# Editing a nanobody against ferredoxin–NAD(+) reductase

The target was ferredoxin–NAD(+) reductase from *Crenothrix polyspora*.

Target sequence: MLLVGTGTGLAPLVGIIYDALQQNHTGPIHLFHGSRDIDGLYLMNEMRELAVTVDNFYYTPCLSGENTATDLITGRAHDVAFAATPTLKGWRVYLCGHPEMVQQTQKKAYLKGASLSDIYTDAFHVNLPTVNVVSSNAF

Starting nanobody, numbered sequentially along the chain: EVQLVESGGGLVQTGDSLRLSCAASGSVISNSHVAWFRQAPGKQRELVARVNIRGKPNYADFAKVRFTISRDTAKQTVYLQMSSLRPEDTAVYYCAVLFDRKLYWGQGTQVTVSS

The predicted pose of the binder on its target:
């Protein structure tokens, strides 16, 4: 399983991870979580503890902005994920976060061999200033 | 609600053996990921041993020869058999269980090894 999330997109991915571990999933589970800054890497201690407690869960927190921490990888979560996974043939892929990340990652996951039926997405709806949406304040 | 209670700690001498127990409320040890951790004074908590949902054990380097993790699903209990204890093994020992989308921790049991 490959899971890539940005910002608050971590929350649904954590639920998927726990369900897989409870259901006796024994294949590798790789979580890549990205944020622009360290404050957006919430639940980092919990995910690190989980990765030590179970033998098939791997956690990689990523900073796409300025990174002064020595234990964090610099880069966007999906770029780091694809560098670490040379093929996605036979993998289930879960993507949650910013729409552009989800769209780009979905396309690349398919090109790396993931079946379309094995790619699951949950993109944020982001109200951008350039979008003609009168209800942009209705979050 | 899941509760984990560690027991079997105490004061022992260098070279002694101890068996730690972690008793779980309910039927949570079956088909679960289980681990033992320890925390010495002034140090970060560290893995001692884990056993995955299929029963395969994995050990920290310092524990590979001297310690054995096991579980008894009939008693809903996890064990850590420790042998050839050393003063550096002095710590609070915690069990952890992954169950129902949550990682549960016990309160810990103190192990003190005198020279």
């Amino acid at each position: 399983m490959l899971l890539v999330g940005t910002g608050t997109g971590l929350a649904p991915l954590v639920g998927i991870i726990y369900d897989a571990l409870q259901q006796n999933h024994t294949g590798p589970i790789h979580l890549f979580h990205g944020s622009r800054d360290i404050d957006g890497l919430y639940l980092m201690n919990e995910m690190r503890e989980l990765a030590v407690t179970v033998d098939n869960f791997y956690y990689t927190p990523c900073l796409s902005g300025e990174n002064t921490a020595t234990d964090l990888i610099t880069g966007r979560a999906h770029d780091v994920a694809f560098a670490a996974t040379p093929t996605l043939k036979g993998w289930r892929v879960y993507l949650c976060g910013h729409p552009e990340m989800v769209q780009q990652t979905q396309k690349k996951a398919y090109l790396k061999g993931a079946s379309l039926s094995d790619i699951y997405t949950d993109a944020f709806h982001v109200n951008l200033p350039t979008v003609n949406v009168v209800s942009s304040n209705a979050f | 609600e899941v509760q984990l209670v560690e027991s079997g700690g105490g004061l022992v001498q260098t070279g002694d053996s101890l068996r730690l127990s972690c008793a779980a409320s309910g039927s949570v040890i079956s088909n679960s990921h289980v681990a033992w951790f320890r925390q010495a004074p002034g140090k970060q908590r560290e893995l001692v041993a884990r056993v995955n949902i299929r029963g395969k054990p994995n050990y920290a380097d310092f524990a590979k020869v001297r310690f054995t993790i096991s579980r008894d699903t009939a008693k809903q209990t996890v064990y850590l058999q420790m042998s050839s204890l050393r003063p550096e093994d002095t710590a609070v020992y915690y069990c952890a269980v992954l169950f129902d989308r949550k990682l549960y921790w016990g309160q810990g049991t103190q192990v003190t090894v005198s020279s």

All structures and binding effects described here were predicted by computation, and none was measured in a laboratory.

## 1. Positions 35 and 100

Changing the binder's A to S at position 35 and D to Y at position 100 was predicted to weaken binding. A35 in CDR1 had only grazed target T53, and D100 in CDR3 had grazed target Q22. The variant could not be placed reliably on the target, so its contacts offered no explanation, and neither edit could be singled out.

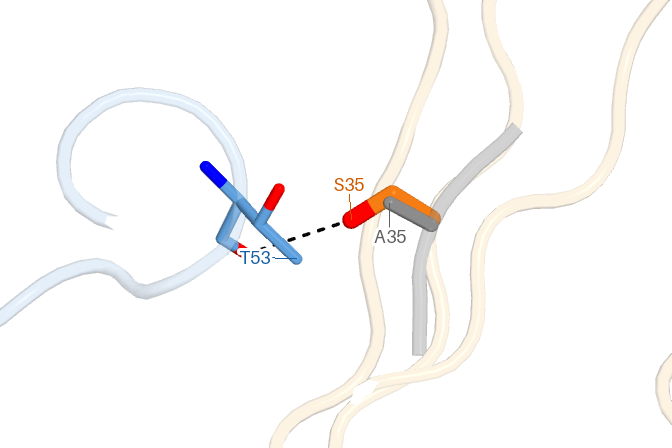
A to S at position 35 beside target T53, with the old side chain gray, the new one orange and target residues blue. Dashes in these pictures mark polar contacts in a single prediction; the text goes by what most predictions agree on, which may be fewer bonds.

## 2. Position 101

R to Y at position 101, in CDR3, was disfavored by the calculation. The arginine had rested against target G15 and Y18 and formed a salt bridge with target D19. Losing that charge pairing may have mattered, although the variant gave no dependable bound structure to inspect. The starting sequence remained the best design so far.

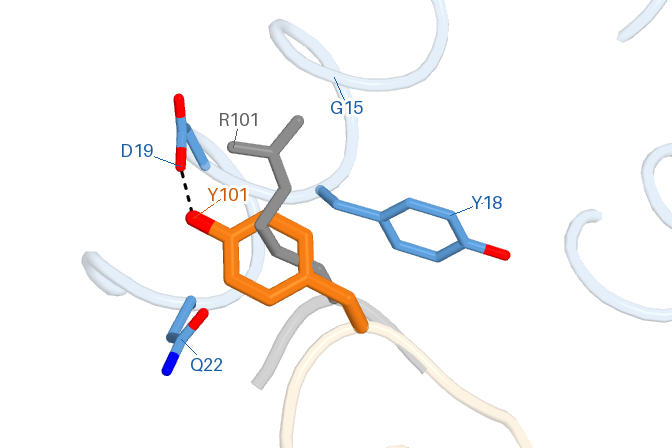
R to Y at position 101, with target G15, Y18, D19 and Q22.

## 3. Position 98

L to V at position 98, also in CDR3, was predicted to improve binding. Leucine had touched target Y18, L21 and L50, whereas valine touched Y18, L50 and V54. Binder A35 and F37 also gained packing against target T53, and binder W105 against target E49. The shorter hydrophobic side chain may have let the surrounding surfaces settle closer together. V98 was carried forward.

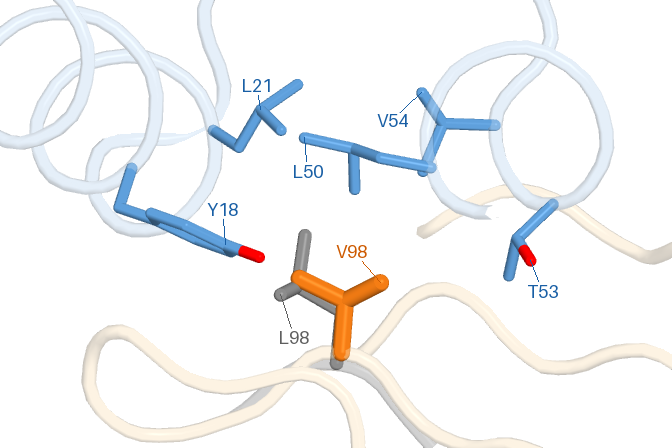
L to V at position 98, with target Y18, L21, L50, T53 and V54.

## 4. Positions 53 and 101

Together, I to H at position 53 and R to Y at position 101 were predicted to strengthen binding. In CDR2, histidine kept isoleucine's contact with target N24 and added T26. Tyrosine replaced the salt bridge to target D19 with a hydrogen bond and lay against target Y18, D19 and Q22. Binder A35 and F37 lost their packing with target T53, as did V98 with target V54.

Both edits were kept. The same tyrosine had been disfavored in variant 2, so either H53 compensated for it or its effect depended on the surrounding sequence, which now included V98.

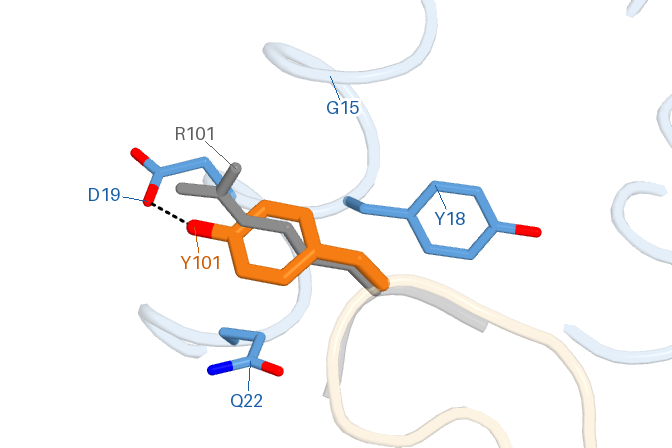
R to Y at position 101, shown against target G15, Y18, D19 and Q22.

## 5. Position 54

R to V at position 54 left predicted binding about the same. This CDR2 arginine had leaned on target T26, while valine found no consistent partner, suggesting that the contact contributed little. The best design so far retained R54.

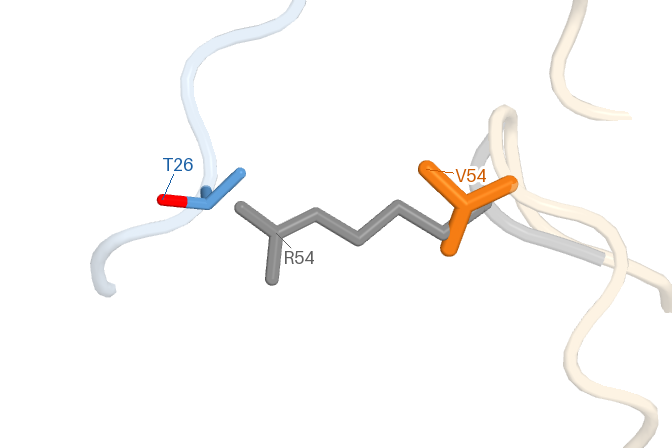
R to V at position 54, beside target T26.

## 6. Position 103

L to S at position 103, in CDR3, was predicted to impair binding severely. Leucine had packed against E49 and T53 on a target helix, and the serine variant had no reliable placement. Even charged and polar residues offer carbon surfaces for packing, and serine was probably too small and polar to cover them.

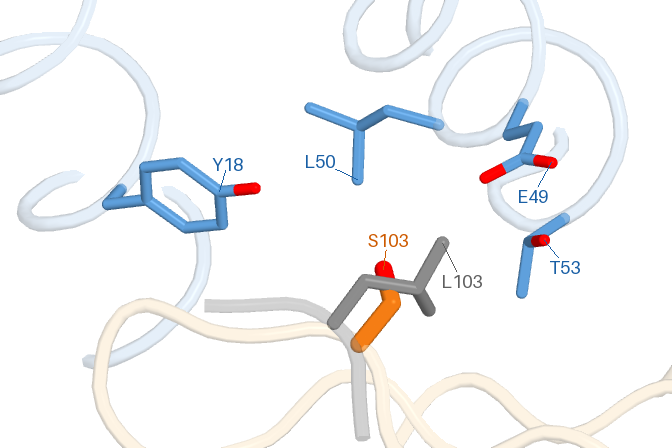
L to S at position 103, with target Y18, E49, L50 and T53.

## 7. Positions 101 and 103

The pairing of Y to F at position 101 with L to Y at position 103 was strongly disfavored by the calculation. Phenylalanine lacked the hydroxyl with which Y101 could hydrogen bond to target D19, and a broad ring replaced leucine beside target E49 and T53. Either edit could have been responsible, and the modelled complex was too uncertain to show what happened.

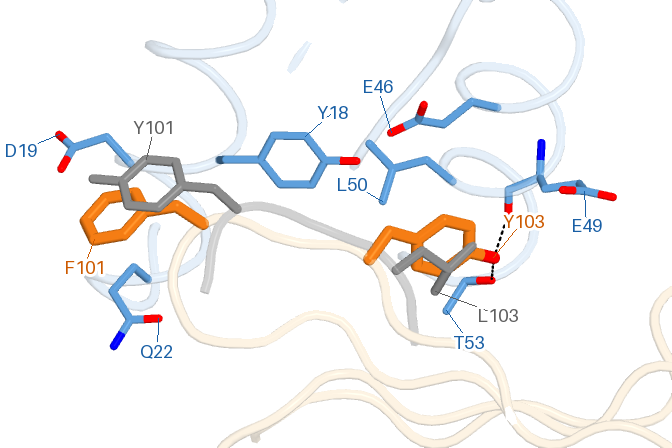
Y to F at position 101 and L to Y at position 103, with target Y18, D19, Q22, E46, E49, L50 and T53.

## 8. Positions 33 and 99

H to S at position 33, combined with F to L at position 99, was predicted to diminish binding. In CDR1, histidine had packed against target V54, but serine only brushed T53 and V54. In CDR3, F99 had lacked a steady contact, and leucine just reached target Q22. Binder Y101 also lost its hydrogen bond to target D19. New packing by binder A35 and V98 apparently did not offset these losses.

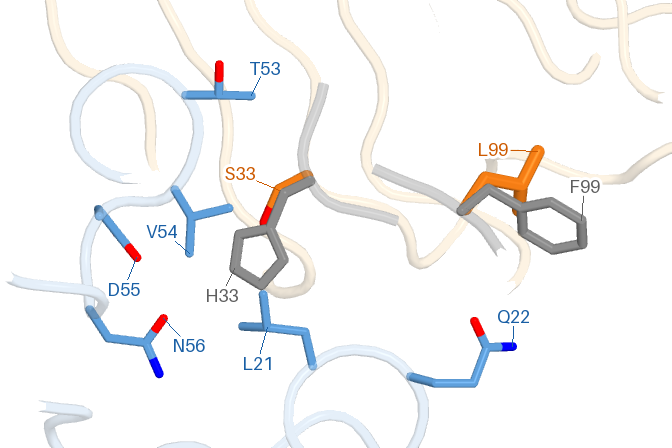
H to S at position 33 and F to L at position 99, with target L21, Q22, T53, V54, D55 and N56.

## 9. Positions 34 and 100

V to A at position 34 and D to G at position 100 were jointly predicted to boost binding. Neither old residue had made steady contact in the best design so far. Now A34 in CDR1 lightly touched target T53, and the backbone of G100 hydrogen bonded to target Q22. Binder Y101 gained contact with target G15, while V98 lost contact with target L50.

Glycine permits unusual backbone angles, which may have helped CDR3 turn toward the target, although neither edit was tested alone. Both were carried forward.

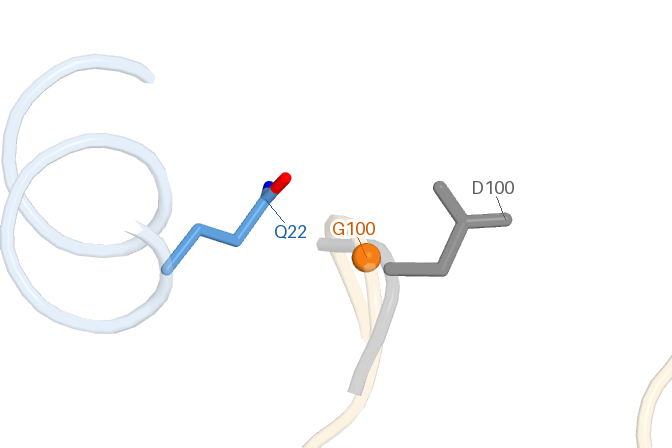
D to G at position 100, beside target Q22.

## 10. Position 33

H to L at position 33 was predicted to weaken binding greatly. Leucine preserved the contact with target V54 and added L21, but binder N52 lost both its hydrogen bond and its packing with target D55. The extra hydrophobic contact seemed to come at the expense of a more valuable polar interaction nearby.

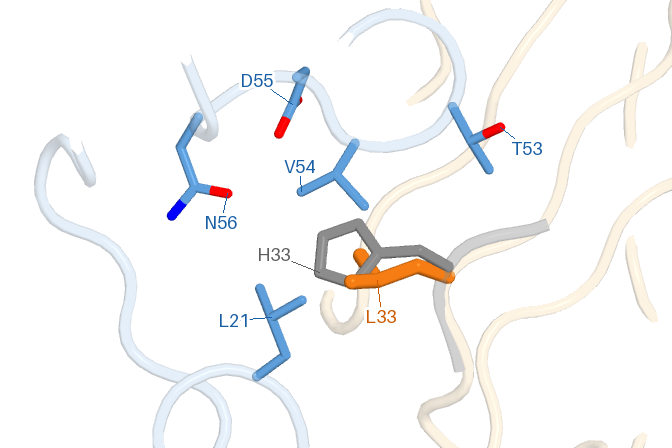
H to L at position 33, with target L21, T53, V54, D55 and N56.

## 11. Positions 54 and 103

A variant carrying R to S at position 54 and L to N at position 103 was predicted to impair binding. Serine gave up a faint contact with target T26. Asparagine packed against and hydrogen bonded to target T53 but lost leucine's contact with E49, while binder V98 gained target L50 and T53. Because position 54 had tolerated valine, the edit at 103 was the likelier cause, despite its new hydrogen bond.

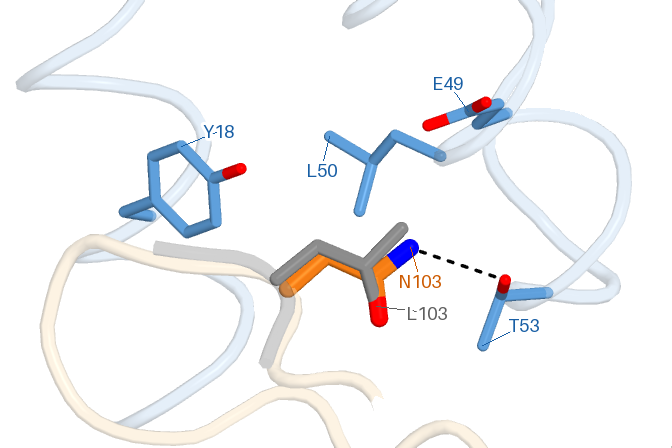
L to N at position 103, with target Y18, E49, L50 and T53.

## 12. Positions 53 and 103

H to S at position 53 with L to R at position 103 was disfavored by the calculation. Serine lost target T26 and scarcely reached N24. Arginine lay against target E49, L50 and T53 and formed a salt bridge with E49, and binder R54 and V98 gained packing too. However, binder G100 lost its hydrogen bond to target Q22, and binder W105 lost contact with target E49. The long arginine may have shifted CDR3, though the smaller residue at 53 could also have been costly.

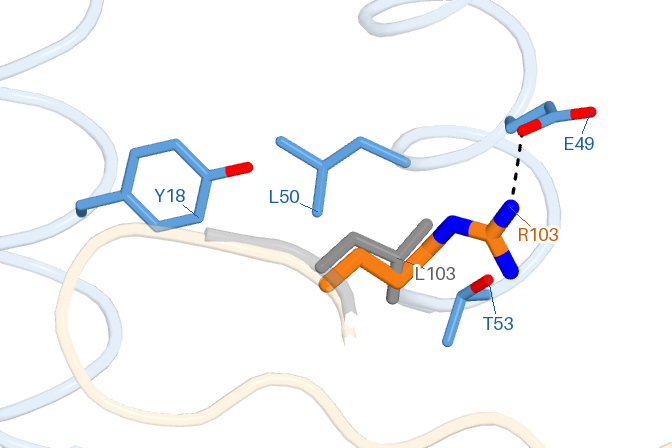
L to R at position 103, with target Y18, E49, L50 and T53.

## 13. Position 98

V to F at position 98 was predicted to diminish binding sharply. Valine had packed only against target Y18, whereas phenylalanine also reached L21 and L50. Around it, binder Y101 exchanged target G15 for Q22, and binder R54 replaced H53 against target T26. The contacts alone did not explain so large an effect. As with the original leucine, added bulk may have kept the binder from seating well.

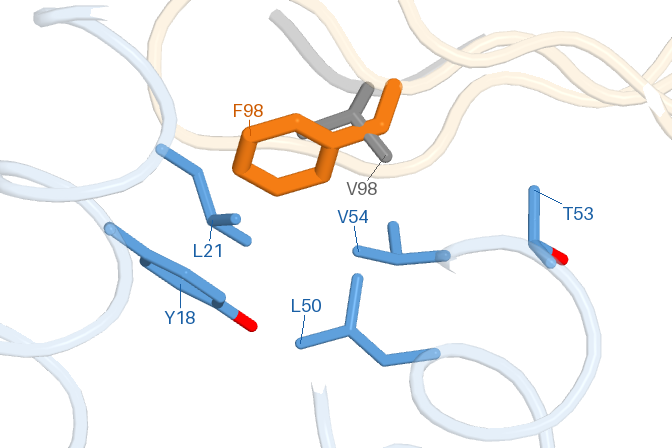
V to F at position 98, with target Y18, L21, L50, T53 and V54.

## 14. Positions 98 and 103

V to M at position 98 plus L to T at position 103 was predicted to weaken binding greatly. Valine had met target Y18, and leucine target E49 and T53, but no trustworthy arrangement emerged for their replacements. A longer residue at 98 and a polar one at 103 both echoed earlier disfavored variants, though their effects could not be separated here.

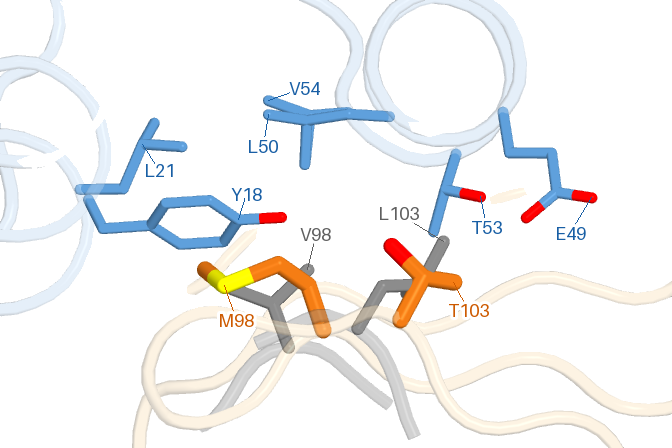
V to M at position 98 and L to T at position 103, with target Y18, L21, E49, L50, T53 and V54.

## 15. Positions 53 and 101

H to P at position 53 and Y to R at position 101 left predicted binding essentially unchanged. Proline kept target N24 but lost T26, which binder R54 picked up. Arginine retained packing with target G15 and Y18 and replaced the hydrogen bond to D19 with a salt bridge, while binder G100 lost its bond to target Q22. Gains and losses may have balanced, and neither edit was kept.

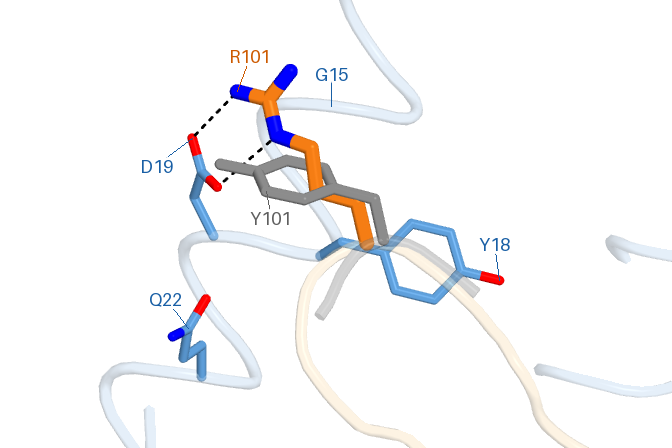
Y to R at position 101, with target G15, Y18, D19 and Q22.

## The final design and what the target wants

Variant 9 was the best overall, with a confidently modelled interface and predicted binding far better than that of the starting design. It carried V to A at position 34, I to H at position 53, L to V at position 98, D to G at position 100 and R to Y at position 101.

Final sequence: EVQLVESGGGLVQTGDSLRLSCAASGSVISNSHAAWFRQAPGKQRELVARVNHRGKPNYADFAKVRFTISRDTAKQTVYLQMSSLRPEDTAVYYCAVVFGYKLYWGQGTQVTVSS

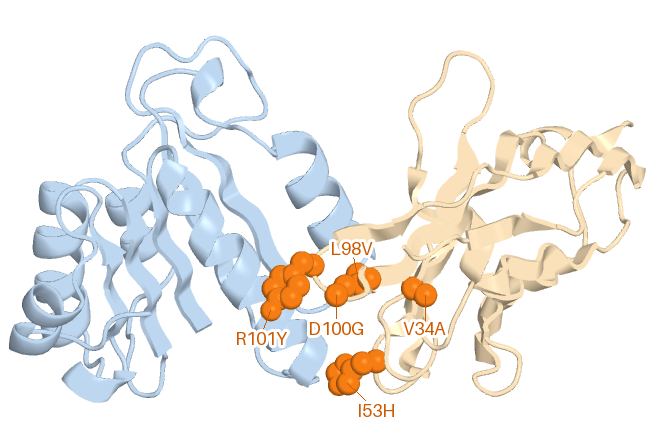
The whole final complex, with the target pale blue, the binder pale orange and side chains that differ from the start as orange spheres.

In CDR3, the predictions favored a compact hydrophobic valine at 98 against target Y18, and leucine at 103 against target E49 and T53. Glycine at 100, introduced with alanine at 34, offered its backbone to target Q22. Position 101 suited a side chain able to pack against target Y18 and bond to D19, with tyrosine or arginine serving according to context.

Elsewhere, the favored binder kept H33 against target V54, N52 bonded to target D55, and H53 against target N24 and T26, while position 54 appeared tolerant. The unedited framework also took part, with F37 and L47 against target V52, and R45 and W105 engaging target E49.

The predictions argued against larger residues at 98, polar or aromatic replacements at 103, and serine or leucine at 33, although several of these appeared only in paired edits. They favored preserving the fit of the whole interface over adding a local contact that disturbed its neighbors.